Engineer: The target is methylated-DNA--protein-cysteine methyltransferase: MNTQTEFSQEVLKLIKSIPRGKVITYGDIARLAGHPHGARGVGWLLHSCTKSHNLPWQRVLKSRGALSFPANSHHYLLQKELLEKEDIIIINGHVDLKKYSWDGEP

The starting antibody Fv, numbered sequentially along each chain, is: VH: QVQLVQSGAEVKKPGASVKVSCKASGYSSAFHSIHWVRQAPGQGLEWMGRINLQRGETKYAPRLQDRVTMTRDTSTSTVYMELSSLRSEDTAVYYCARLAYIRYDYWGQGTTVTVSS VL: DVVMTQSPLSLPVTLGQPASISCKSSQSRVRSNPPVVFNWFQQRPGQSPRRLIYEVRKDKSGVPDRFSGSGSGTDFTLKISRVEAEDVGVYYCMQRSPNQSTFGQGTRLEIK

Predicted structure:
Amino acid sequence: MNTQTEFSQEVLKLIKSIPRGKVITYGDIARLAGHPHGARGVGWLLHSCTKSHNLPWQRVLKSRGALSFPANSHHYLLQKELLEKEDIIIINGHVDLKKYSWDGEP
Amino acid sequence: QVQLVQSGAEVKKPGASVKVSCKASGYSSAFHSIHWVRQAPGQGLEWMGRINLQRGETKYAPRLQDRVTMTRDTSTSTVYMELSSLRSEDTAVYYCARLAYIRYDYWGQGTTVTVSS
Amino acid sequence: DVVMTQSPLSLPVTLGQPASISCKSSQSRVRSNPPVVFNWFQQRPGQSPRRLIYEVRKDKSGVPDRFSGSGSGTDFTLKISRVEAEDVGVYYCMQRSPNQSTFGQGTRLEIK
């Protein structure tokens, strides 16, 4: 990661802190990091930094709990598999956010 | 920047109820949980419970769960703590707080509740 | 209920000297799932509390380097390497879990 902004540092800390068995949306991470319109920046950080920082990228979802990739694409199936290994139920490409969303509490 | 502002001091009789408000402002208010913590005069901190502002989900301290109710109003970003069947030992300063996992904690200014006959 | 027991409850310290506060949980929280989190708070006279330590890490909210936390299982320690006048106050440990949380009794730190 070539840019060390307060936003980038906060987003990386938040993503690393998502507990096993919990999920959060790109938009909610951006809001927690203090930039409520920064969801695209969260996506970029996941794309560019997941390998180097070993981020739990599978736990970050699109709005309403949608998996992050086109249905049945390679990355969609990998995300689905990783989430199911965490005992998270996926129905029609969606995770129930009422049950599985993380609010920053232990 | 997150800020928590509480309602003013209350004086109550035993057996009454009190409802303390905590208005949250700042960019993360729609998403987080608010904790309630009280402190009797000369005593330590006691955790009362928490409420998720967006969804209204609550967790209460077992000792208080029969007397405490927490609610929220998302349109004003305000949470409420109501304690019923007041006793003299409920005399305390009541704090609301945000204690999120990796961010700075934020505390209200405290609300003094006095229960006296 | 989990009980958090602090010692000492009163801690007079000479300026510039180290201080150490112990907190013991009545139940081990090692390898809990969901995990249990441990915090330290400071309350200065006449003020609201503030968090100093999240688990063994300092909170980023301007906590001085002289504060450190350690411990695991049931035993946790807050250390102040060199006590300053602004450190006067009451210190609380806190166990946090998804369903409930518990404070210790508090340790009053005073300059003697």

Analyst: All structures and binding outcomes here are computed predictions, not measurements.

Engineer: Light-chain S97 grazes target P106. How does S97→T compare with the starting antibody?

Analyst: It is predicted to bind better and becomes the parent. Threonine still only grazes P106, while heavy-chain R55 moves its hydrogen bond from target S101 to the K98 backbone. The local contacts don't explain the gain.

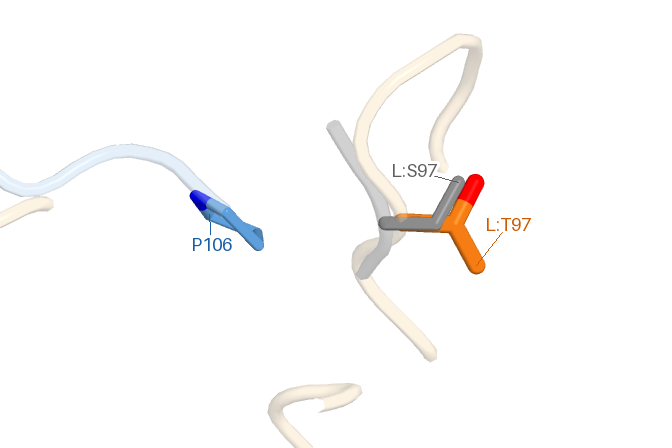
Light-chain S97→T beside target P106, with the old side chain gray, the new orange and target residues blue. These views use one predicted model apiece and draw its polar contacts as dashes; a bond that most other predictions lack is treated as absent in the text.

Engineer: Heavy-chain H32 has no steady contact, and heavy-chain Y101 rests against target R31 and L32. How would H32→I with Y101→L change the interaction?

Analyst: They are predicted to strengthen it, and both carry forward. Isoleucine brushes target D103, while leucine nestles against target L14, W102 and P106, with a backbone hydrogen bond to G104. Heavy-chain R98 gains a salt bridge to target E105. Leucine plausibly suits that hydrophobic patch, but neither mutation can take sole credit.

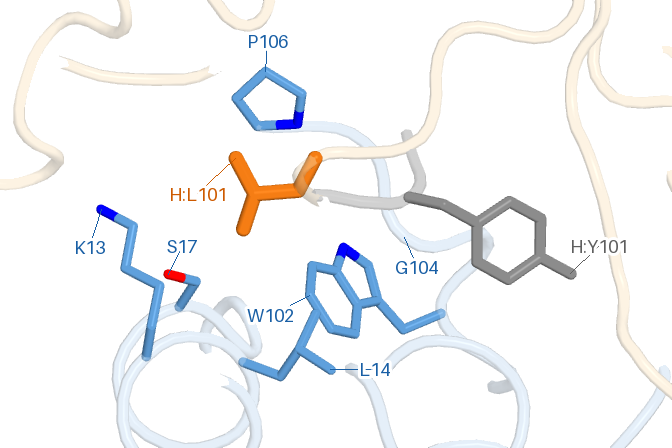
Heavy-chain Y101→L among target K13, L14, S17, W102, G104 and P106.

Engineer: Heavy-chain R50 lies against target E105, and heavy-chain L101 occupies that patch. Would R50→Y with L101→V bind any differently?

Analyst: Yes, far more weakly in the prediction. Tyrosine finds no steady partner, valine loses target L14, and the pose shifts. Removing a positive charge beside an acid and shortening the hydrophobic anchor may both contribute.

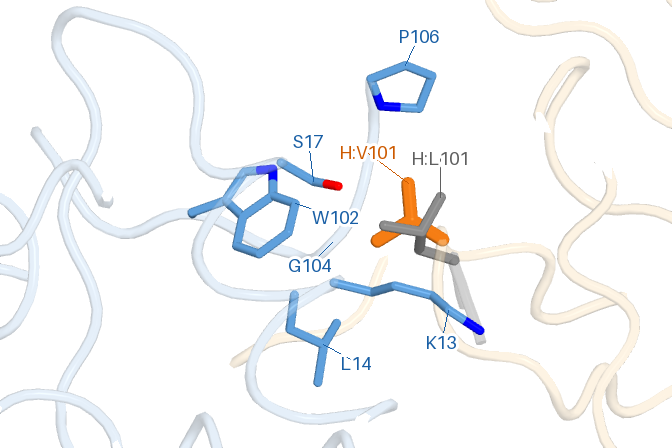
Heavy-chain L101→V with target L14, W102, G104 and P106.

Engineer: Heavy-chain Q54 contacts target K98. True or false: Q54→E strengthens binding.

Analyst: False; predicted binding weakens. Glutamate trades that contact for a salt bridge to target R31, which may not repay the cost of stripping water from its charge.

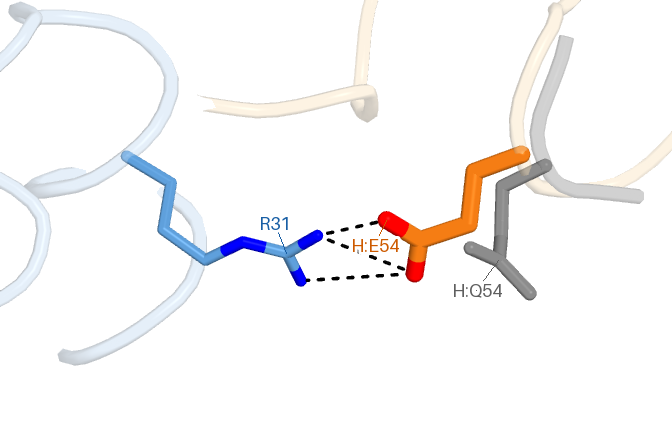
Heavy-chain Q54→E with target R31.

Engineer: Heavy-chain I32 only brushes target D103. Is it true that I32→Y leaves binding unaffected?

Analyst: No, predicted binding drops sharply. Tyrosine leans on target L32, and neighbouring heavy-chain F31 leaves target L97 and S101 for D28, R31 and L32. The bulky ring probably reseats the loop.

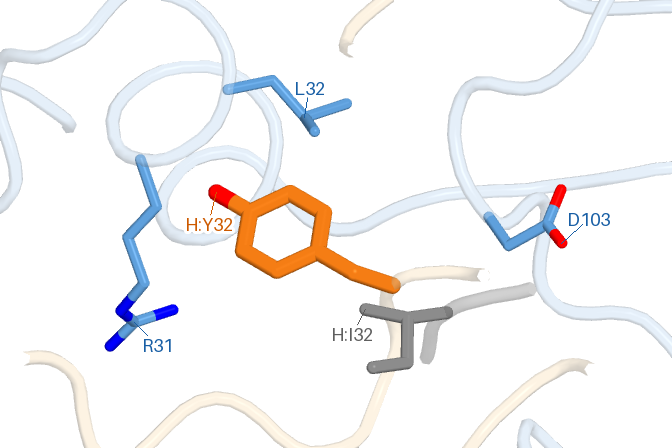
Heavy-chain I32→Y with target R31, L32 and D103.

Engineer: At that same spot by target D103, how does heavy-chain I32→N compare with the parent?

Analyst: Its modelled affinity falls far short. Asparagine skims target L32, the pose shifts, and heavy-chain F31 again loses target L97 and S101. Since both aromatic and small polar replacements suffer, an aliphatic side chain may best support this loop.

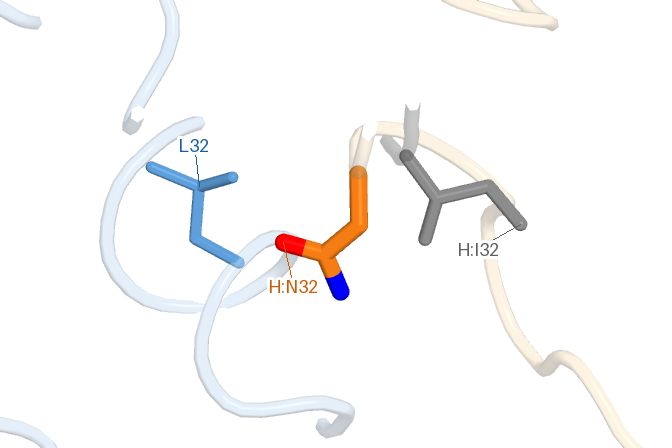
Heavy-chain I32→N beside target L32.

Engineer: Heavy-chain A100 lightly touches target L32 and G104. How would A100→Y change the interaction?

Analyst: It is expected to weaken it. Tyrosine presses against target L32, but heavy-chain R103 loses target A33 and light-chain R96 loses target P106. The added bulk seems to disturb other contacts.

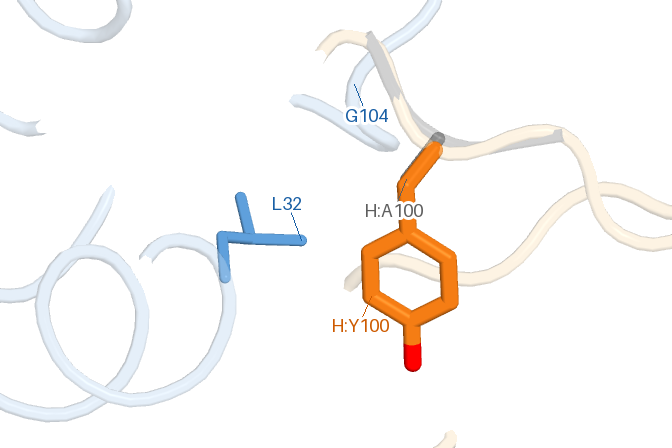
Heavy-chain A100→Y with target L32 and G104.

Engineer: Heavy-chain E57 just reaches target K22. Would the E57→I mutant bind any differently?

Analyst: Yes, it is computed to bind much more weakly. Isoleucine has no steady contact, the antibody shifts, and heavy-chain S33 loses its hydrogen bond to target D103. Glutamate may help balance nearby positive charges.

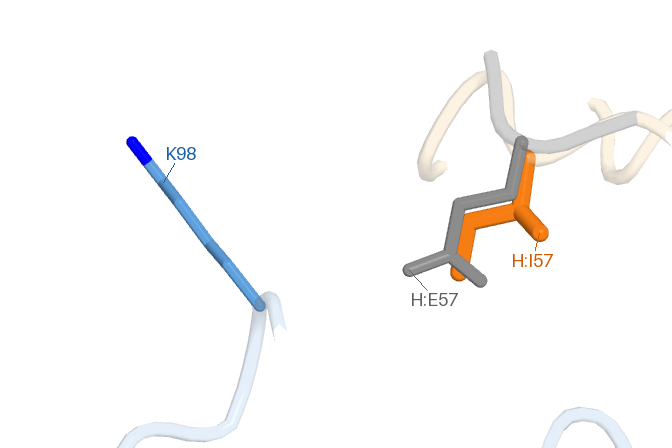
Heavy-chain E57→I with target K98.

Engineer: Light-chain E55 forms a salt bridge with target K13, while light-chain T97 now has no steady contact. True or false: E55→I with T97→Y strengthens binding.

Analyst: False; modelled binding gets far weaker. Isoleucine merely grazes target S17, and tyrosine target P106. The lost salt bridge is a likely cause, though the two effects can't be separated.

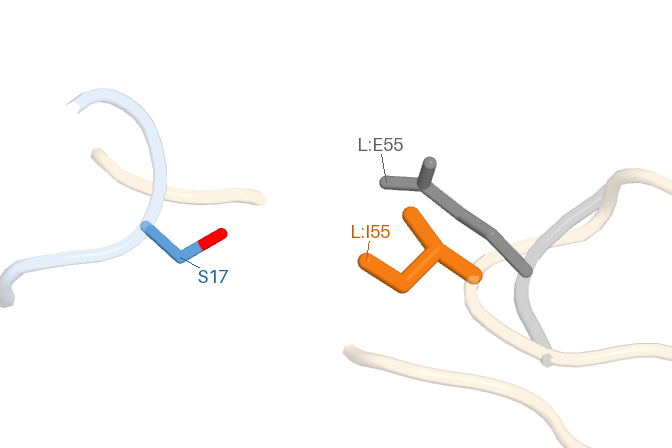
Light-chain E55→I beside target S17.

Engineer: Heavy-chain S33 hydrogen-bonds to target D103 and touches E105; light-chain K60 meets target E6. Would S33→R with K60→V leave binding unaffected?

Analyst: Yes, predicted binding is essentially unchanged, so the parent stays. Arginine forms salt bridges with target D103 and E105 and a hydrogen bond to the P106 backbone. Valine loses target E6, however, and heavy-chain R98 loses its bond to target D103. Gains and losses may cancel.

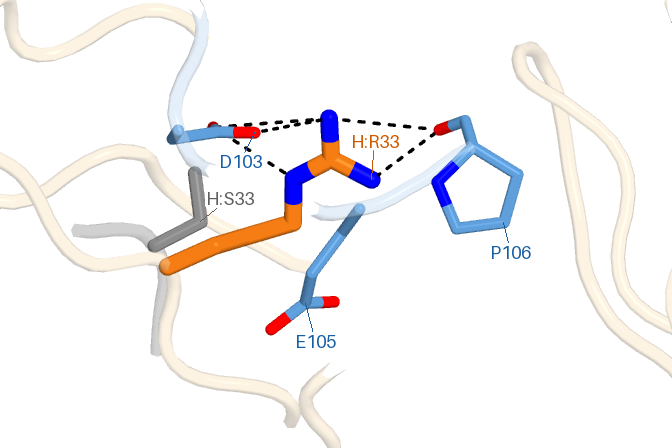
Heavy-chain S33→R with target D103, E105 and P106.

Engineer: Heavy-chain S29 skims target D28. How does S29→Y compare with the parent?

Analyst: It closely matches the parent's computed affinity and isn't kept. Tyrosine spreads across target I24, D28, L32, W102 and D103 and hydrogen-bonds to the W102 backbone. Why all that contact brings no clear benefit is unexplained.

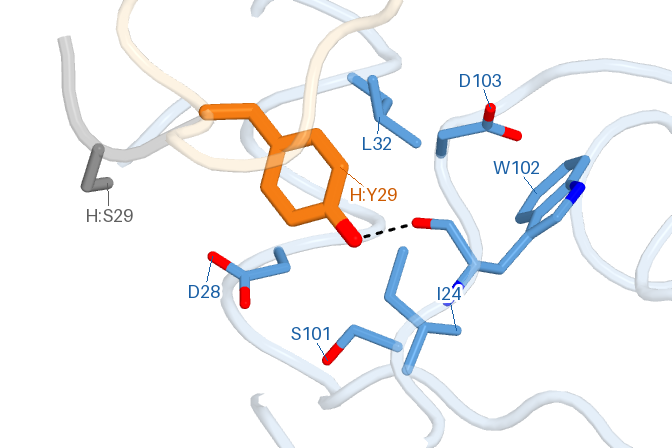
Heavy-chain S29→Y among target I24, D28, L32, S101, W102 and D103.

Engineer: Light-chain Y54, in the framework, hydrogen-bonds to target E10. How would Y54→N change the interaction?

Analyst: The prediction is that it weakens. Asparagine makes no steady contact, probably being too short to reach, and heavy-chain L101 loses target L14.

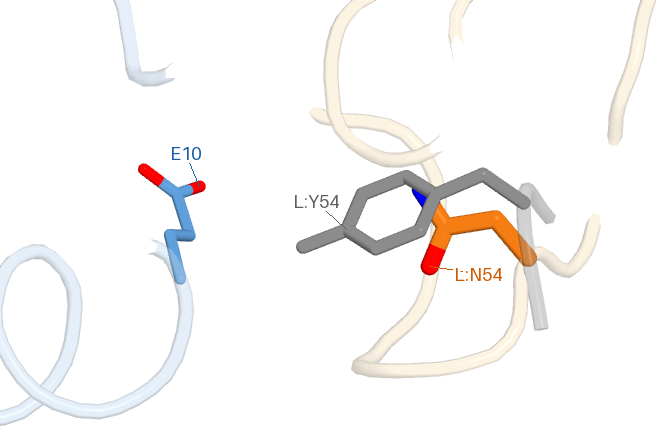
Light-chain Y54→N with target E10.

Engineer: Heavy-chain A30 has no steady target contact. Would A30→T bind any differently?

Analyst: Yes, more strongly in the prediction, and this mutant becomes the parent. Threonine has no steady contact either, and heavy-chain S33 stops packing against target E105, so the contacts don't account for the improvement.

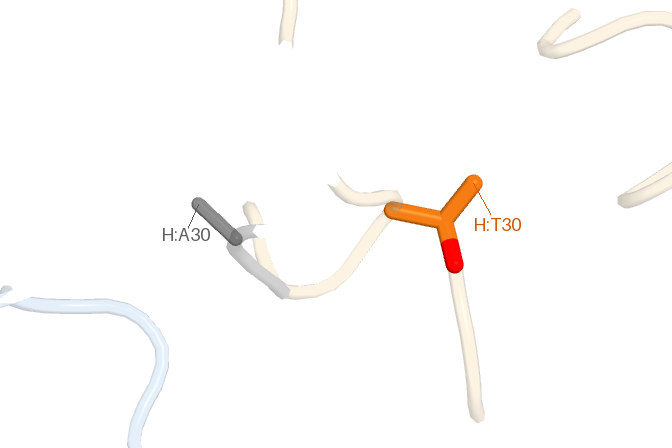
Heavy-chain A30→T, with no target residue near enough to draw.

Engineer: Heavy-chain Y104 rests on target G34. True or false: Y104→H strengthens binding.

Analyst: False; computed binding weakens. Histidine loses that contact, and the salt bridge from heavy-chain R50 to target E105 disappears. Tyrosine's larger ring may cover the glycine better.

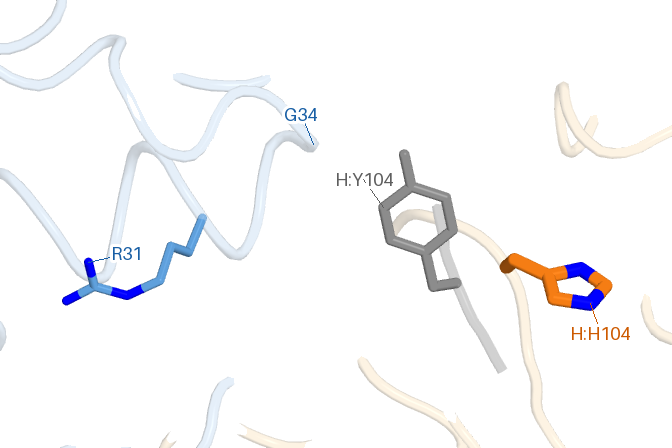
Heavy-chain Y104→H with target R31 and G34.

Engineer: Light-chain Y54 still bonds to target E10. Is it true that Y54→H leaves binding unaffected?

Analyst: No, predicted binding drops steeply. Histidine has no steady partner, and heavy-chain R103 stops packing against target E10. Alongside the asparagine result, this suggests that a polar group needs tyrosine's reach here.

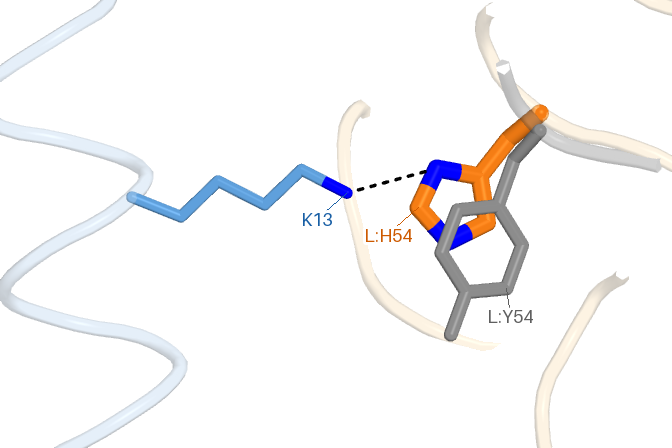
Light-chain Y54→H with target K13.

Engineer: Heavy-chain L101 now contacts target K13, L14, W102 and P106, with its backbone bonded to G104. How does L101→V alone compare with the parent?

Analyst: Its predicted affinity falls far short. Valine keeps target W102 and the backbone bond but loses target K13, L14 and P106. One carbon shorter, it apparently cannot span the patch.

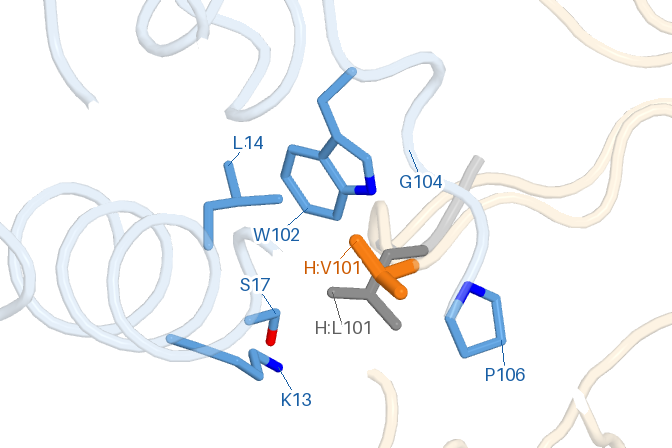
Heavy-chain L101→V among target K13, L14, S17, W102, G104 and P106.

Engineer: Light-chain Y54 and E55 engage target E10 and K13, respectively. How would Y54→K with E55→A change the interaction?

Analyst: They are expected to weaken it greatly. Neither new residue holds a contact, and the pose shifts. Despite its charge, lysine doesn't pair with target E10. The original pair probably steadies the antibody against this helix.

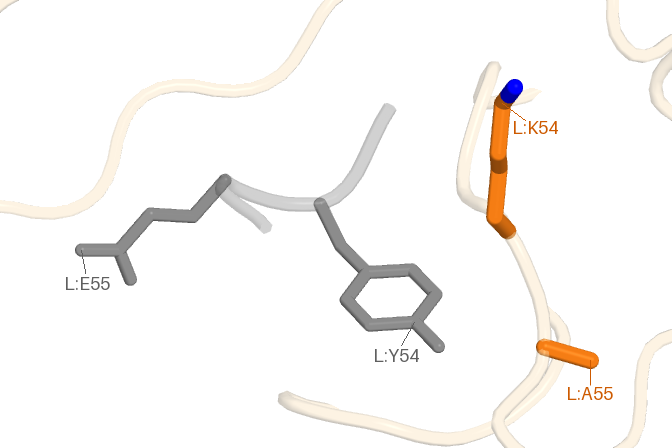
Light-chain Y54→K and E55→A, with no target residue near enough to draw.

Engineer: Heavy-chain N52 grazes target D103. Would N52→G bind any differently?

Analyst: Yes, modelled binding is far weaker. Glycine still grazes target D103, but heavy-chain S33 loses its hydrogen bond there, and heavy-chain R55 loses bonds to target K98 and S101. Glycine's flexibility may loosen the loop.

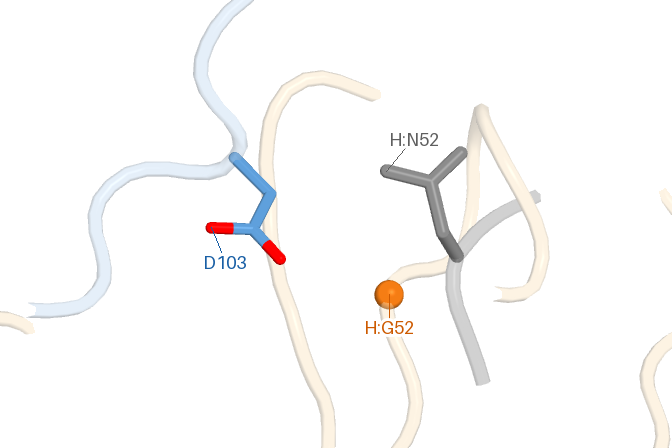
Heavy-chain N52→G beside target D103.

Engineer: Which design ranks best overall?

Analyst: The one with light-chain S97→T and heavy-chain A30→T, H32→I and Y101→L, predicted to bind far better than the start: VH: QVQLVQSGAEVKKPGASVKVSCKASGYSSTFISIHWVRQAPGQGLEWMGRINLQRGETKYAPRLQDRVTMTRDTSTSTVYMELSSLRSEDTAVYYCARLALIRYDYWGQGTTVTVSS VL: DVVMTQSPLSLPVTLGQPASISCKSSQSRVRSNPPVVFNWFQQRPGQSPRRLIYEVRKDKSGVPDRFSGSGSGTDFTLKISRVEAEDVGVYYCMQRTPNQSTFGQGTRLEIK

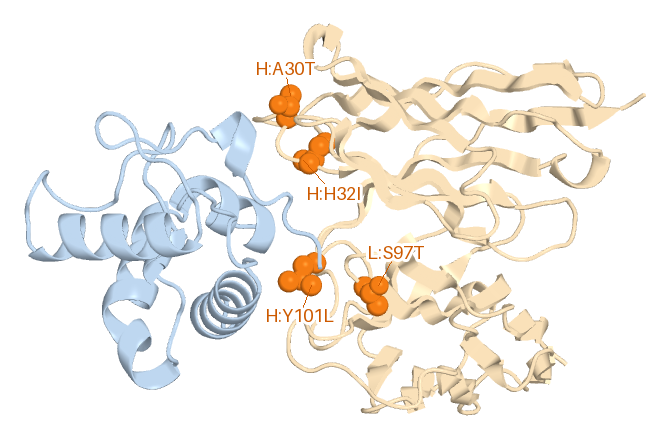
The final complex, with the target pale blue, the antibody pale orange and the mutated side chains as orange spheres.

Engineer: What does this target want from a binder?

Analyst: The predictions favor leucine at heavy-chain 101, spanning target K13, L14, W102 and P106. Around the target's acidic D103 and E105, they favor hydrogen-bond donors and positive charges: heavy-chain S33, H35, R50 and R98, and light-chain R96. The target helix bearing E10 and K13 suits light-chain Y54's long reach, light-chain E55's negative charge and heavy-chain R103's positive one. Aromatic heavy-chain F31 and Y104 cover target L97 and G34, respectively.

They also favor residues with little direct contact: heavy-chain T30, I32, N52 and E57, and light-chain T97. They disfavor shortening heavy-chain L101, heavy-chain Y104 or light-chain Y54, a bulky ring at heavy-chain 100, and an acid at heavy-chain 54. Extra contacts alone don't ensure better predicted binding.